The target is a YqaJ viral recombinase domain-containing protein from Mesangiospermae, possibly a single domain of it.

Target sequence: MHCNFSTSTSTCASRSRSVCDLGRILQPNTTTINNLNYSAMTYGRVTPFRNLYHKAAAPVLSRKKYSGGVARTCFTATSSVTSLTAPLIHAPSSLILTAQLTPSSAPQRSEEWFALRRDKLTTSTFSTALGFWKGNRRSELWNEKVFPPGDEPMLAAGRTAMEWGVLNEAAAVERYKSITNHNVSSLGFAIHAEEQFKWLGASPDGLLGCCPGGGILEVKCPYNKGKPELGLPWSTVPFYYMPQVQGQMEIMDREWVDMYCWTPNGSTIFRVCRERGYWELIHGILREFWWENVVPAREALLLGREEDARAYKPASKHKQTGLAIVKSIKLAAEAKLVCRETAGHIEFTGDGHSMEG

Starting minibinder: DDELDINLDFLDDAMELLREEIKRKAKNSSGNPKNPKIFEKLLRRLEDAFKTFYREYDSLKRSGDNNQDEFDKLLQEFVEKMFEIAEELKE

The two are predicted to dock like this:
């Protein structure tokens, strides 16, 4: 039971269950293939290393623990604090991700990097796992996490968008640094420090400062439907990136993210603050996806029972997908424009400057 | 690479929920002659916002251009209107 038992969200719920029902009644149909457009980096090129893909992600452990109490207790302040403190004893640098997950030990897009990501649900795929997209994207993600990839290449359109992002990410990071004078530490792949959450991973584009008070950098270089040279930076943050950046903040235990949108024609920096209530909602959906759809299917495959594994394929959306979308839209609207660059002119936001929205 | 590929079925469900709530409130407003007009205005506002959103959404889809920023603003404005109407029903 992952629904909220404090069913009174304000408007509809205070009139019975209207607002709460608003989220629950939102039973949108399927969503597909958005990851390729926005987080193609998780989709790297297909490589022939199936043996690395069969490492079991803790499938047995999760099924026992989530027989029913997940959404209401997983993220209590006491539980979270205790869990984060405990991993420091076993992995003293679990939060020093640059040193452990640097490109030198598991270079980005290496075979080891792909293997690490296959056994985890990564923040760049959260919107797909949540069911934000039309079609069968959620079930395609499930298929990628359950079945080892074949030798089939990625679609040309997805590869092209990913290549644009890869080509420009380093330059965009350097531009962000020049605009803000922030030090940016690079990292490879970060895993949640708590043992019970080690199925979650993130690849933020940088770390800003140190804890406490430090943030995260996430860079986006829009492909603009094959015309990236005509792209303009967003004037408001796309809501479908909220699962990614909120997940990054939870995994990295940081309170803010600078989302830097770079295009050849200008750029914007938006700051997003961590919202733990939002995380509680989406984590509940993600936990069901992983521990009720992915892990049992992997267990069935290990027993050679492919037809049983396919019975775990998730629906195209979750009953709370609509609520997650609505809350993402509200969070994106609350993101603060920090800086805009147009034609080489840089404008920092102040009292006399408003978001052009 | 279609940024308008968001699943919008949740909007249709939310619209039906709000329509039903407005109609429910209108039935229980006996004793105040102005109450029926208030709920009729709320329903008109809701339906007009819905028609406007989908008309503009269809226009964005037909243009073929990548209008992600305009789509995000359009969706945000409509969702905000839905919540404003829901808040007014609390009164």
């Amino acid at each position: 039971m992952h629904c909220n038992f404090s069913t009174s969200t304000s408007t509809c719920a205070s009139r019975s269950r209207s607002v709460c029902d608003l989220g629950r009644i939102l039973q949108p149909n399927t969503t597909t293939i958005n990851n390729l457009n926005y987080s193609a980096m998780t989709y790297g090129r297909v490589t022939p290393f199936r043996n690395l893909y069969h490492k079991a992600a803790a499938p047995v452990l999760s099924r026992k623990k989530y027989s029913g109490g997940v959404a209401r207790t997983c993220f209590t302040a006491t539980s979270s604090v205790t869990s984060l403190t405990a991993p420091l004893i076993h992995a003293p640098s679990s939060l020093i991700l640059t040193a452990q997950l640097t490109p030198s030990s598991a270079p980005q897009r290496s075979e080891e990097w792909f293997a690490l990501r296959r056994d985890k649900l990564t923040t760049s795929t959260f919107s797909t796992a949540l069911g934000f997209w039309k079609g069968n994207r959620r079930s395609e993600l499930w298929n990628e996490k359950v079945f080892p990839p074949g030798d089939e290449p990625m679609l040309a359109a997805g590869r092209t968008a990913m290549e644009w992002g890869v080509l420009n990410e380093a330059a965009a990071v350097e531009r962000y640094k020049s605009i803000t004078n922030h030090n940016v530490s690079s990292l490879g792949f970060a895993i949640h420090a708590e043992e019970q959450f080690k199925w979650l991973g993130a690849s933020p584009d940088g770390l800003l400062g140190c804890c406490p008070g430090g943030g995260i950098l996430e860079v986006k270089c829009p492909y603009n439907k094959g015309k990236p040279e005509l792209g303009l930076p967003w004037s408001t943050v796309p809501f479908y990136y909220m699962p990614q950046v909120q997940g990054q903040m939870e995994i990295m235990d940081r309170e803010w993210v600078d989302m830097y949108c770079w295009t050849p024609n200008g750029s914007t920096i938006f700051r997003v603050c961590r919202e733990r209530g939002y995380w509680e909602l989406i984590h509940g959906i993600l936990r069901e996806f992983w521990w009720e759809n992915v892990v049992p299917a992997r267990e069935a495959l290990l027993l050679g029972r492919e037809e049983d594994a396919r019975a775990y394929k998730p629906a195209s959306k979750h009953k709370q997908t609509g609520l997650a979308i609505v809350k993402s839209i509200k969070l994106a609207a609350e993101a603060k424009l920090v800086c805009r660059e147009t034609a080489g002119h840089i404008e920092f936001t102040g009292d006399g400057h408003s978001m052009e929205g | 690479d279609d940024e308008l590929d968001i699943n919008l079925d949740f909007l249709d469900d939310a619209m039906e929920l709000l329509r039903e709530e407005i109609k429910r409130k209108a039935k229980n407003s006996s004793g105040n002659p102005k109450n029926p007009k208030i709920f009729e205005k709320l329903l008109r506002r809701l339906e007009d916002a819905f028609k406007t959103f989908y008309r503009e959404y269809d226009s964005l889809k037909r243009s073929g251009d990548n209008n992600q920023d305009e789509f995000d603003k359009l969706l945000q404005e409509f969702v905000e209107k839905m919540f404003e109407i829901a808040e007014e029903l609390k009164e």

All structures and binding effects here are computed rather than measured.

## Candidate 1: L89M

Binder Leu89, late in helix 3, has no lasting target contact. Once L89M is introduced, predicted binding is neither tighter nor weaker, so the starting design remains the baseline. The pose shifts, but methionine finds no partner either.

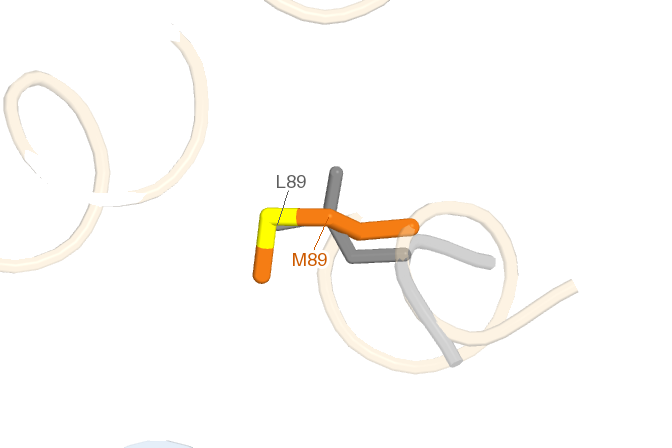
L89M, with the old binder overlaid on the new pose and no target residue near enough to draw; close-ups show old side chains gray, new ones orange and target residues blue. Dashes in these pictures mark polar contacts in a single prediction; the text follows the consensus of the predictions, so the two can differ.

## Candidate 2: K25Y, K73W, E87A

Binder Lys25, in helix 1, lies near the target's similarly charged Arg15. In helix 3, Lys73 hydrogen-bonds to target Ser235 and rests against Thr236, while Glu87 is unengaged. Predicted binding decreases, and the set is dropped. The complex has no reliable placement. Tryptophan may suit the small, polar Ser235 poorly, but no substitution can be singled out.

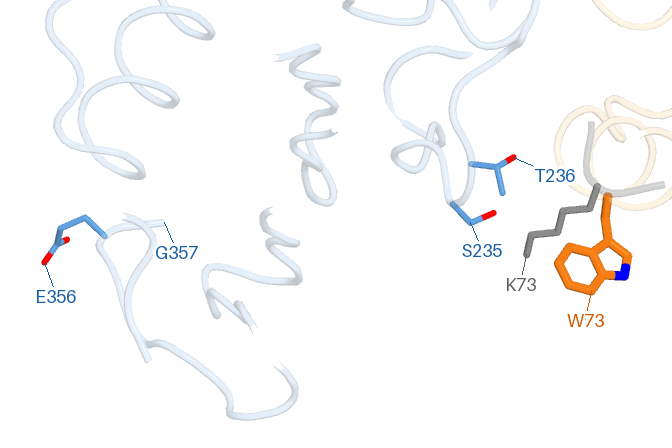
K73W with target Ser235, Thr236, Glu356 and Gly357.

## Candidate 3: D13E, Q68K, L89D

Binder Asp13, in helix 1, grazes target Leu26. Gln68, in helix 3, hydrogen-bonds and packs with target Tyr240, and Leu89 has no partner. For predicted binding, the combination is detrimental, and the baseline stands. The docking is too uncertain to read contacts from; disturbing the Tyr240 bond is one possible cause.

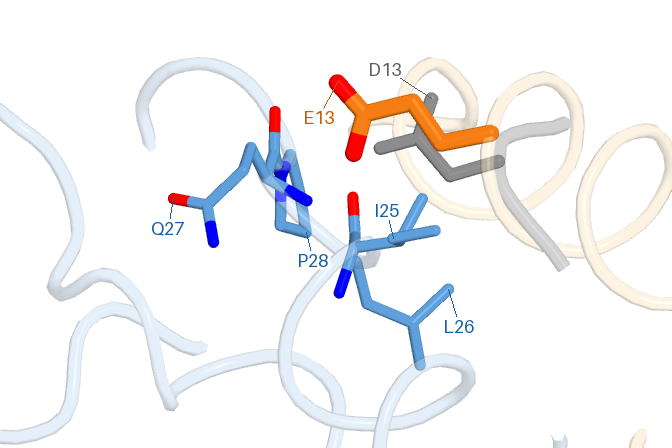
D13E overlaid on the earlier pose, with target Ile25, Leu26, Gln27 and Pro28.

## Candidate 4: E3W

Glu3, in the binder's N-terminal loop, just brushes target Tyr240. E3W appears to impair modelled binding and is discarded. No trustworthy pose emerges, so it is only a guess that the indole is too bulky here.

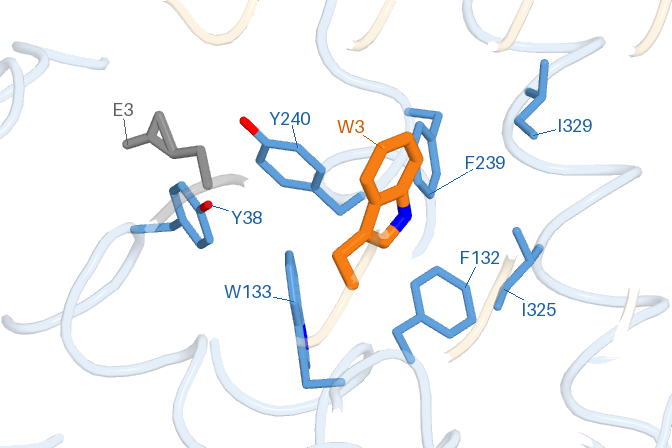
E3W overlaid on the earlier pose, with target Phe132, Trp133, Phe239 and Tyr240.

## Candidate 5: N66E

Binder Asn66, in the loop before helix 3, hydrogen-bonds to target Asn224 and packs against it and Lys225. Applied to the baseline, N66E is predicted to be binding-neutral and is not kept. In a shifted pose, the glutamate only skims Lys225, while binder Phe10 picks up target Ile329. The Asn224 bond seems dispensable.

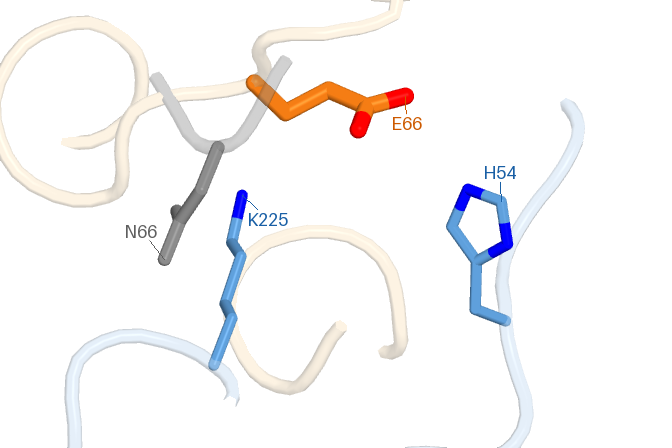
N66E with target His54 and Lys225, the old binder overlaid on the new pose.

## Candidate 6: D65Y

The neighboring binder residue, Asp65, makes glancing contact with target Lys225. With D65Y, the binder is expected to bind about as well as before, and the baseline holds. The tyrosine finds nothing to settle against. The pose moves and binder Asn66 loses its bond to target Asn224, again without evident cost.

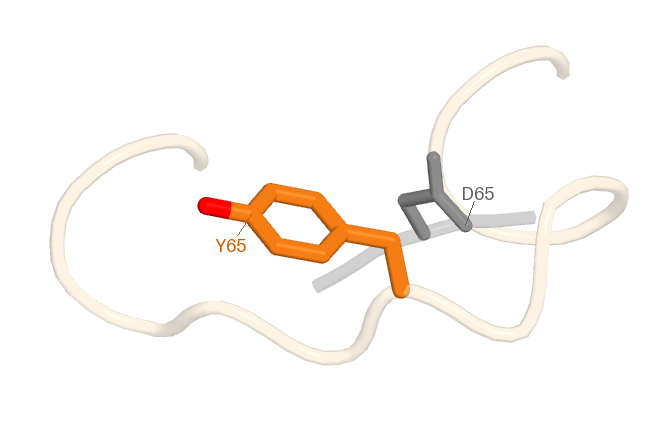
D65Y, with no target residue near enough to draw.

## Candidate 7: R24T, E87Q, E88K

Binder Arg24, in helix 1, grazes target Arg15, while Glu87 and Glu88 in helix 3 have no regular partners. The predicted change in binding is essentially none, and the set is left behind. The pose shifts, but none of the new residues engages the target, probably explaining why these charge changes matter so little.

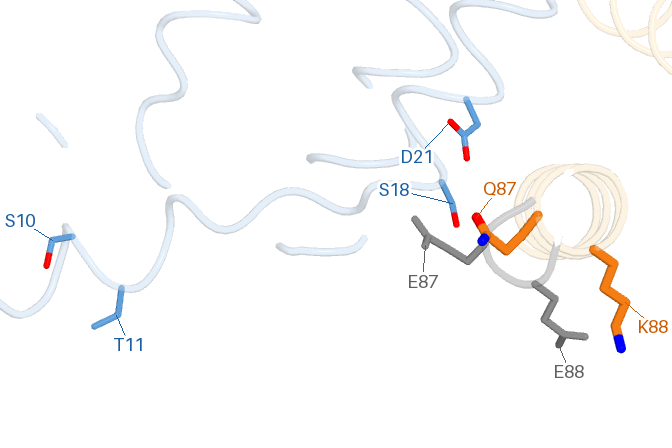
E87Q and E88K with target Ser10, Thr11, Ser18 and Asp21.

## Candidate 8: D1Q, D69E, L89A

Binder Asp1, at the N-terminus, and Leu89 lack stable contacts. Asp69, in helix 3, packs against target Trp234 and Ser235, hydrogen-bonding to the serine's side chain and backbone. Together the substitutions are computed to harm binding and are rejected.

Binder Glu69 still bonds to Ser235 but gives up its backbone and Trp234. Gln1 brushes target Arg137, and Ala89 stays free. As the pose shifts, binder Asp5 loses its salt bridge to Arg137, and Asn66 and Lys73 lose their bonds to target Asn224 and Ser235. These losses may add up, though which substitution causes them is unclear.

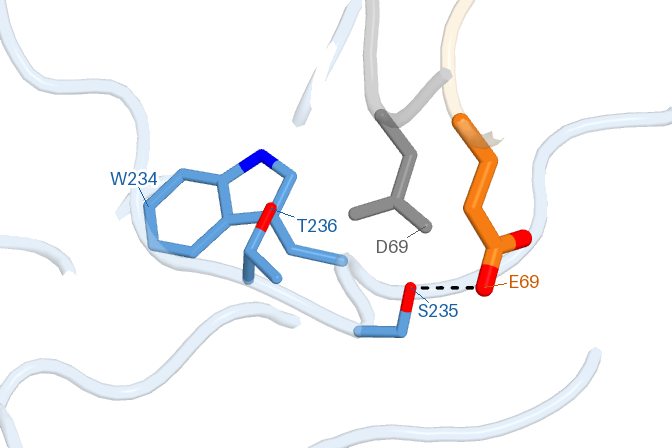
D69E with target Trp234, Ser235 and Thr236.

## Candidate 9: F83H

Binder Phe83, in helix 3, lies against target Leu22 and Val326. F83H appears to leave predicted binding unchanged and is not adopted. The histidine instead hydrogen-bonds to the backbone of target Phe5. In the altered pose, binder Glu3 meets target Tyr240 and Asp13 pairs with Lys317, while binder Lys73 and Gln76 let go of target Ser235 and Ala333. Gains and losses plausibly cancel.

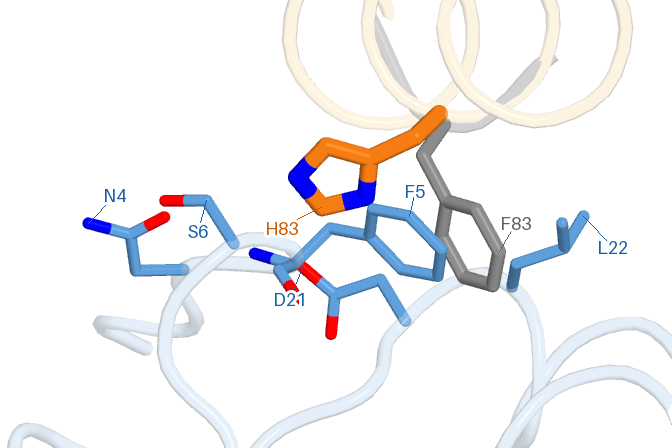
F83H with target Phe5, Asp21 and Leu22, the old binder overlaid on the new pose.

## Candidate 10: E91L

Glu91, the binder's last residue, has no persistent contact. Applied to the baseline, E91L disfavors binding in the model and is dropped. The pose changes and the leucine just reaches target Ile25, but the contacts do not explain the decline.

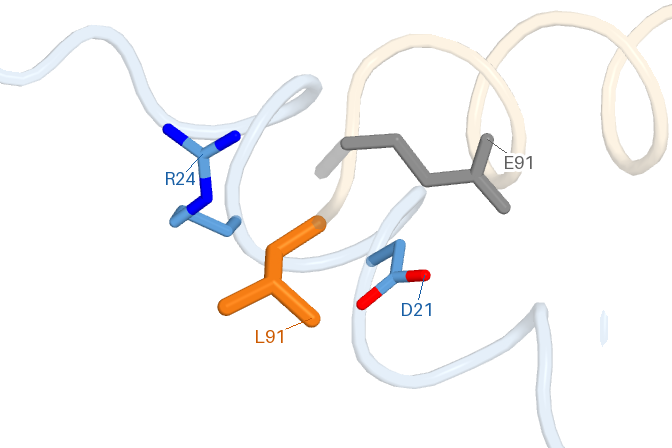
E91L with target Asp21 and Arg24, the old binder overlaid on the new pose.

## Candidate 11: F10A

Binder Phe10, in helix 1, packs against target Leu26 and the helical residues Gly322, Ile325 and Val326. Once F10A is introduced, predicted binding becomes far tighter, and this candidate becomes the baseline.

The binder reseats with Ala10 against target Thr321. Binder Ile6 trades target Trp133 for Ile325, while Asn7 takes up Trp133 and hydrogen-bonds to the Gly131 backbone. The salt bridges from binder Asp5 and Asp9 to target Arg137 and Lys317 disappear. For all its contacts, the phenyl ring probably props helix 1 away from the target helix, and a methyl group allows a better fit.

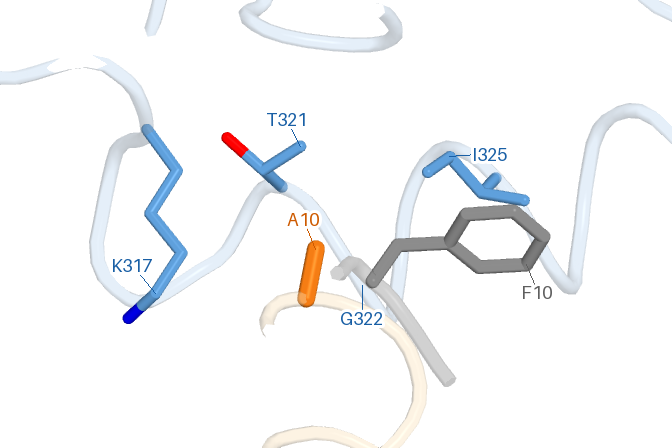
F10A with target Lys317, Thr321, Gly322 and Ile325, the old binder overlaid on the new pose.

## Candidate 12: D69E

In the new baseline, binder Asp69 hydrogen-bonds and packs with target Ser235. The computed change in binding for D69E alone is negligible, so aspartate stays. Glutamate loses the packing but keeps the bond, suggesting that either carboxylate serves.

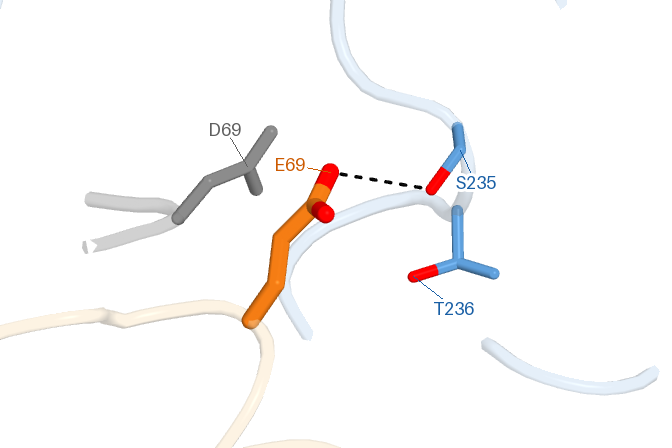
D69E with target Ser235 and Thr236.

## Candidate 13: I6V, D69E, D72Q

Ile6, in the binder's N-terminal loop, packs against target Phe239 and Ile325, and Asp69 bonds to Ser235. Binder Asp72, in helix 3, only grazes target Thr236, Pro238 and Phe239. For predicted binding, the set is beneficial, and all three substitutions enter the baseline.

Binder Val6 sits against target Trp133 and Phe239, and Glu69 bonds to both side chain and backbone of Ser235. Gln72 hydrogen-bonds to the backbone of target Val237 and Phe239 and packs against Pro238, Phe239 and Ile329. A longer, neutral amide that can donate and accept hydrogen bonds should suit exposed backbone bordered by hydrophobic residues. Since D69E alone is neutral, I6V, D72Q or the combination likely accounts for the gain.

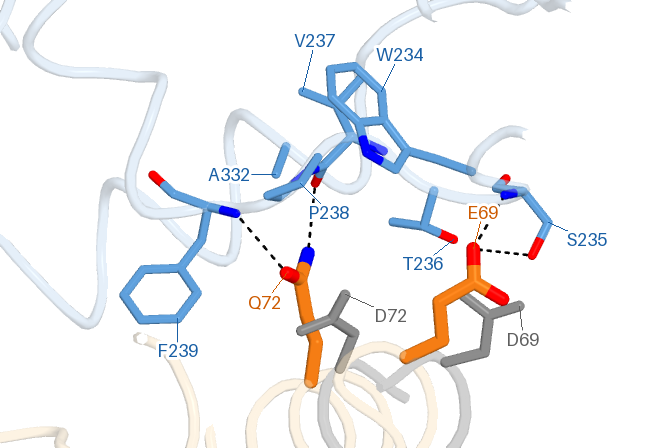
D72Q and D69E with target Ser235, Thr236, Val237, Pro238 and Phe239.

## Candidate 14: D5W, N7Y, Q68W

Binder loop residues Asp5 and Asn7 form backbone-to-backbone hydrogen bonds with target Lys134 and Phe132, respectively, and Asn7 leans on Trp133. Binder Gln68 bonds to target Tyr240. The substitutions appear to weaken modelled binding and are discarded.

Binder Trp5 disengages, Tyr7 bonds to the Phe132 backbone and packs against target Phe239 and Ile325, and Trp68 lies on Phe239 and Tyr240 without the hydrogen bond. The pose shifts: binder Val6 leaves Phe239 for Lys134, Ala10 moves from target Thr321 to Gly322 and Ile325, and Asp9 leaves Lys317. Collectively, the rings seem to disrupt the loop's backbone pairing.

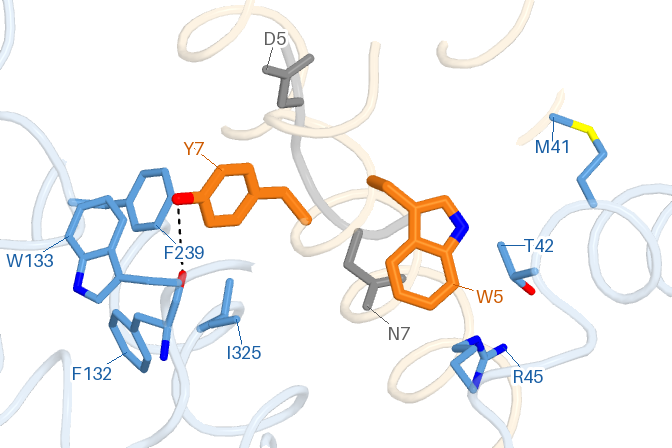
N7Y and D5W with target Phe132, Trp133, Phe239 and Ile325, the old binder overlaid on the new pose.

## Candidate 15: D2S

Asp2, in the binder's N-terminal loop, has no settled partner. Applied to the baseline, D2S is neutral for predicted binding and is not retained. Serine is equally unengaged. Elsewhere, binder Lys90 meets target Asp21 and Gln72 slips off Ile329, apparently to little effect.

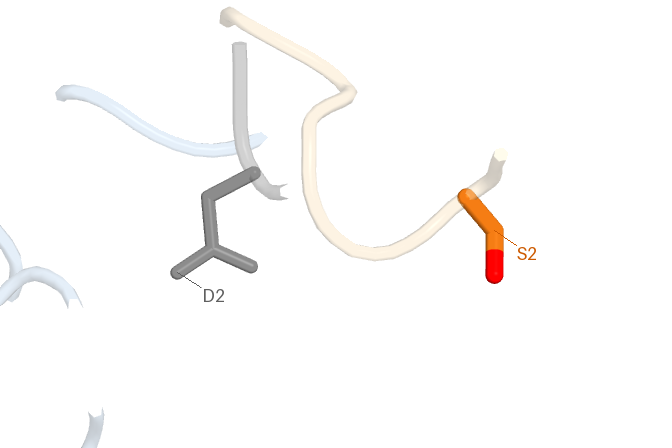
D2S, with the old binder overlaid on the new pose and no target residue near enough to draw.

## Candidate 16: V79M

Binder Val79, in helix 3, packs against target Val326 and Ile329. With V79M, predicted binding becomes far weaker, so valine stays. Methionine touches the same residues. Binder Gln72 loses Ile329, but that also happens harmlessly with D2S, so the contacts alone do not explain the drop. Perhaps the longer side chain overfills a snug space between helices.

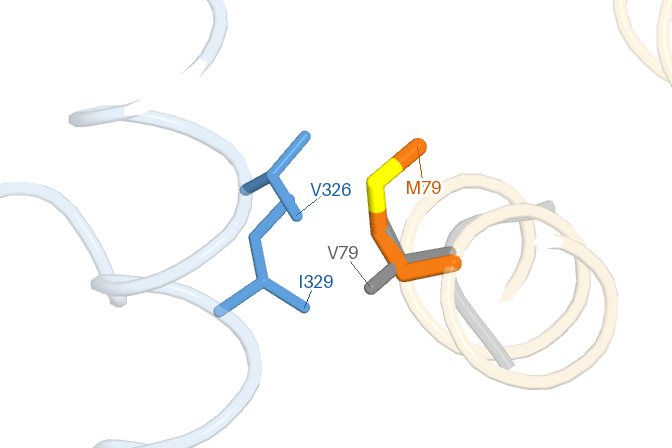
V79M with target Val326 and Ile329.

## What the target wants

The best design is candidate 13, carrying I6V, F10A, D69E and D72Q. Its interface is confidently modelled, and it is predicted to bind far better than the start.

Final sequence: DDELDVNLDALDDAMELLREEIKRKAKNSSGNPKNPKIFEKLLRRLEDAFKTFYREYDSLKRSGDNNQEEFQKLLQEFVEKMFEIAEELKE

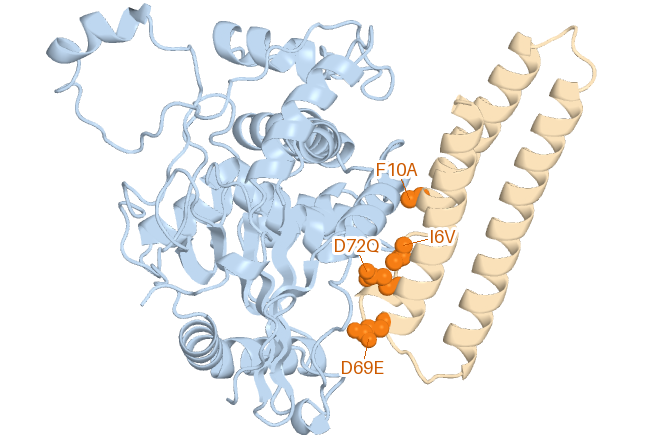
The final complex, with the target pale blue, the binder pale orange and side chains differing from the start as orange spheres.

The predictions favor a close fit along the target helix from Thr321 to Ala333. The clearest preferences are a small residue at binder position 10 and compact valine at 79. Binder Leu11, Ala14, Leu75, Gln76, Met82 and Phe83 complete this largely hydrophobic face, though most are untested.

Beside it, the favored binder loop pairs backbones with target Lys134 and Phe132 through Asp5 and Asn7, with a modest aliphatic residue at 6 against Trp133 and Phe239. Helix 3 offers polar groups to the target's Ser235–Tyr240 stretch: glutamine at 68 and 72, and either acid at 69. Binder Asp13 forms a salt bridge with target Lys317.

The predictions argue against phenylalanine at binder position 10, methionine at 79, leucine at 91, tryptophan at 3, and aromatics introduced together at 5, 7 and 68. Changes at peripheral positions bring no predicted gain. Here, fit seems to matter more than side-chain bulk or salt bridges.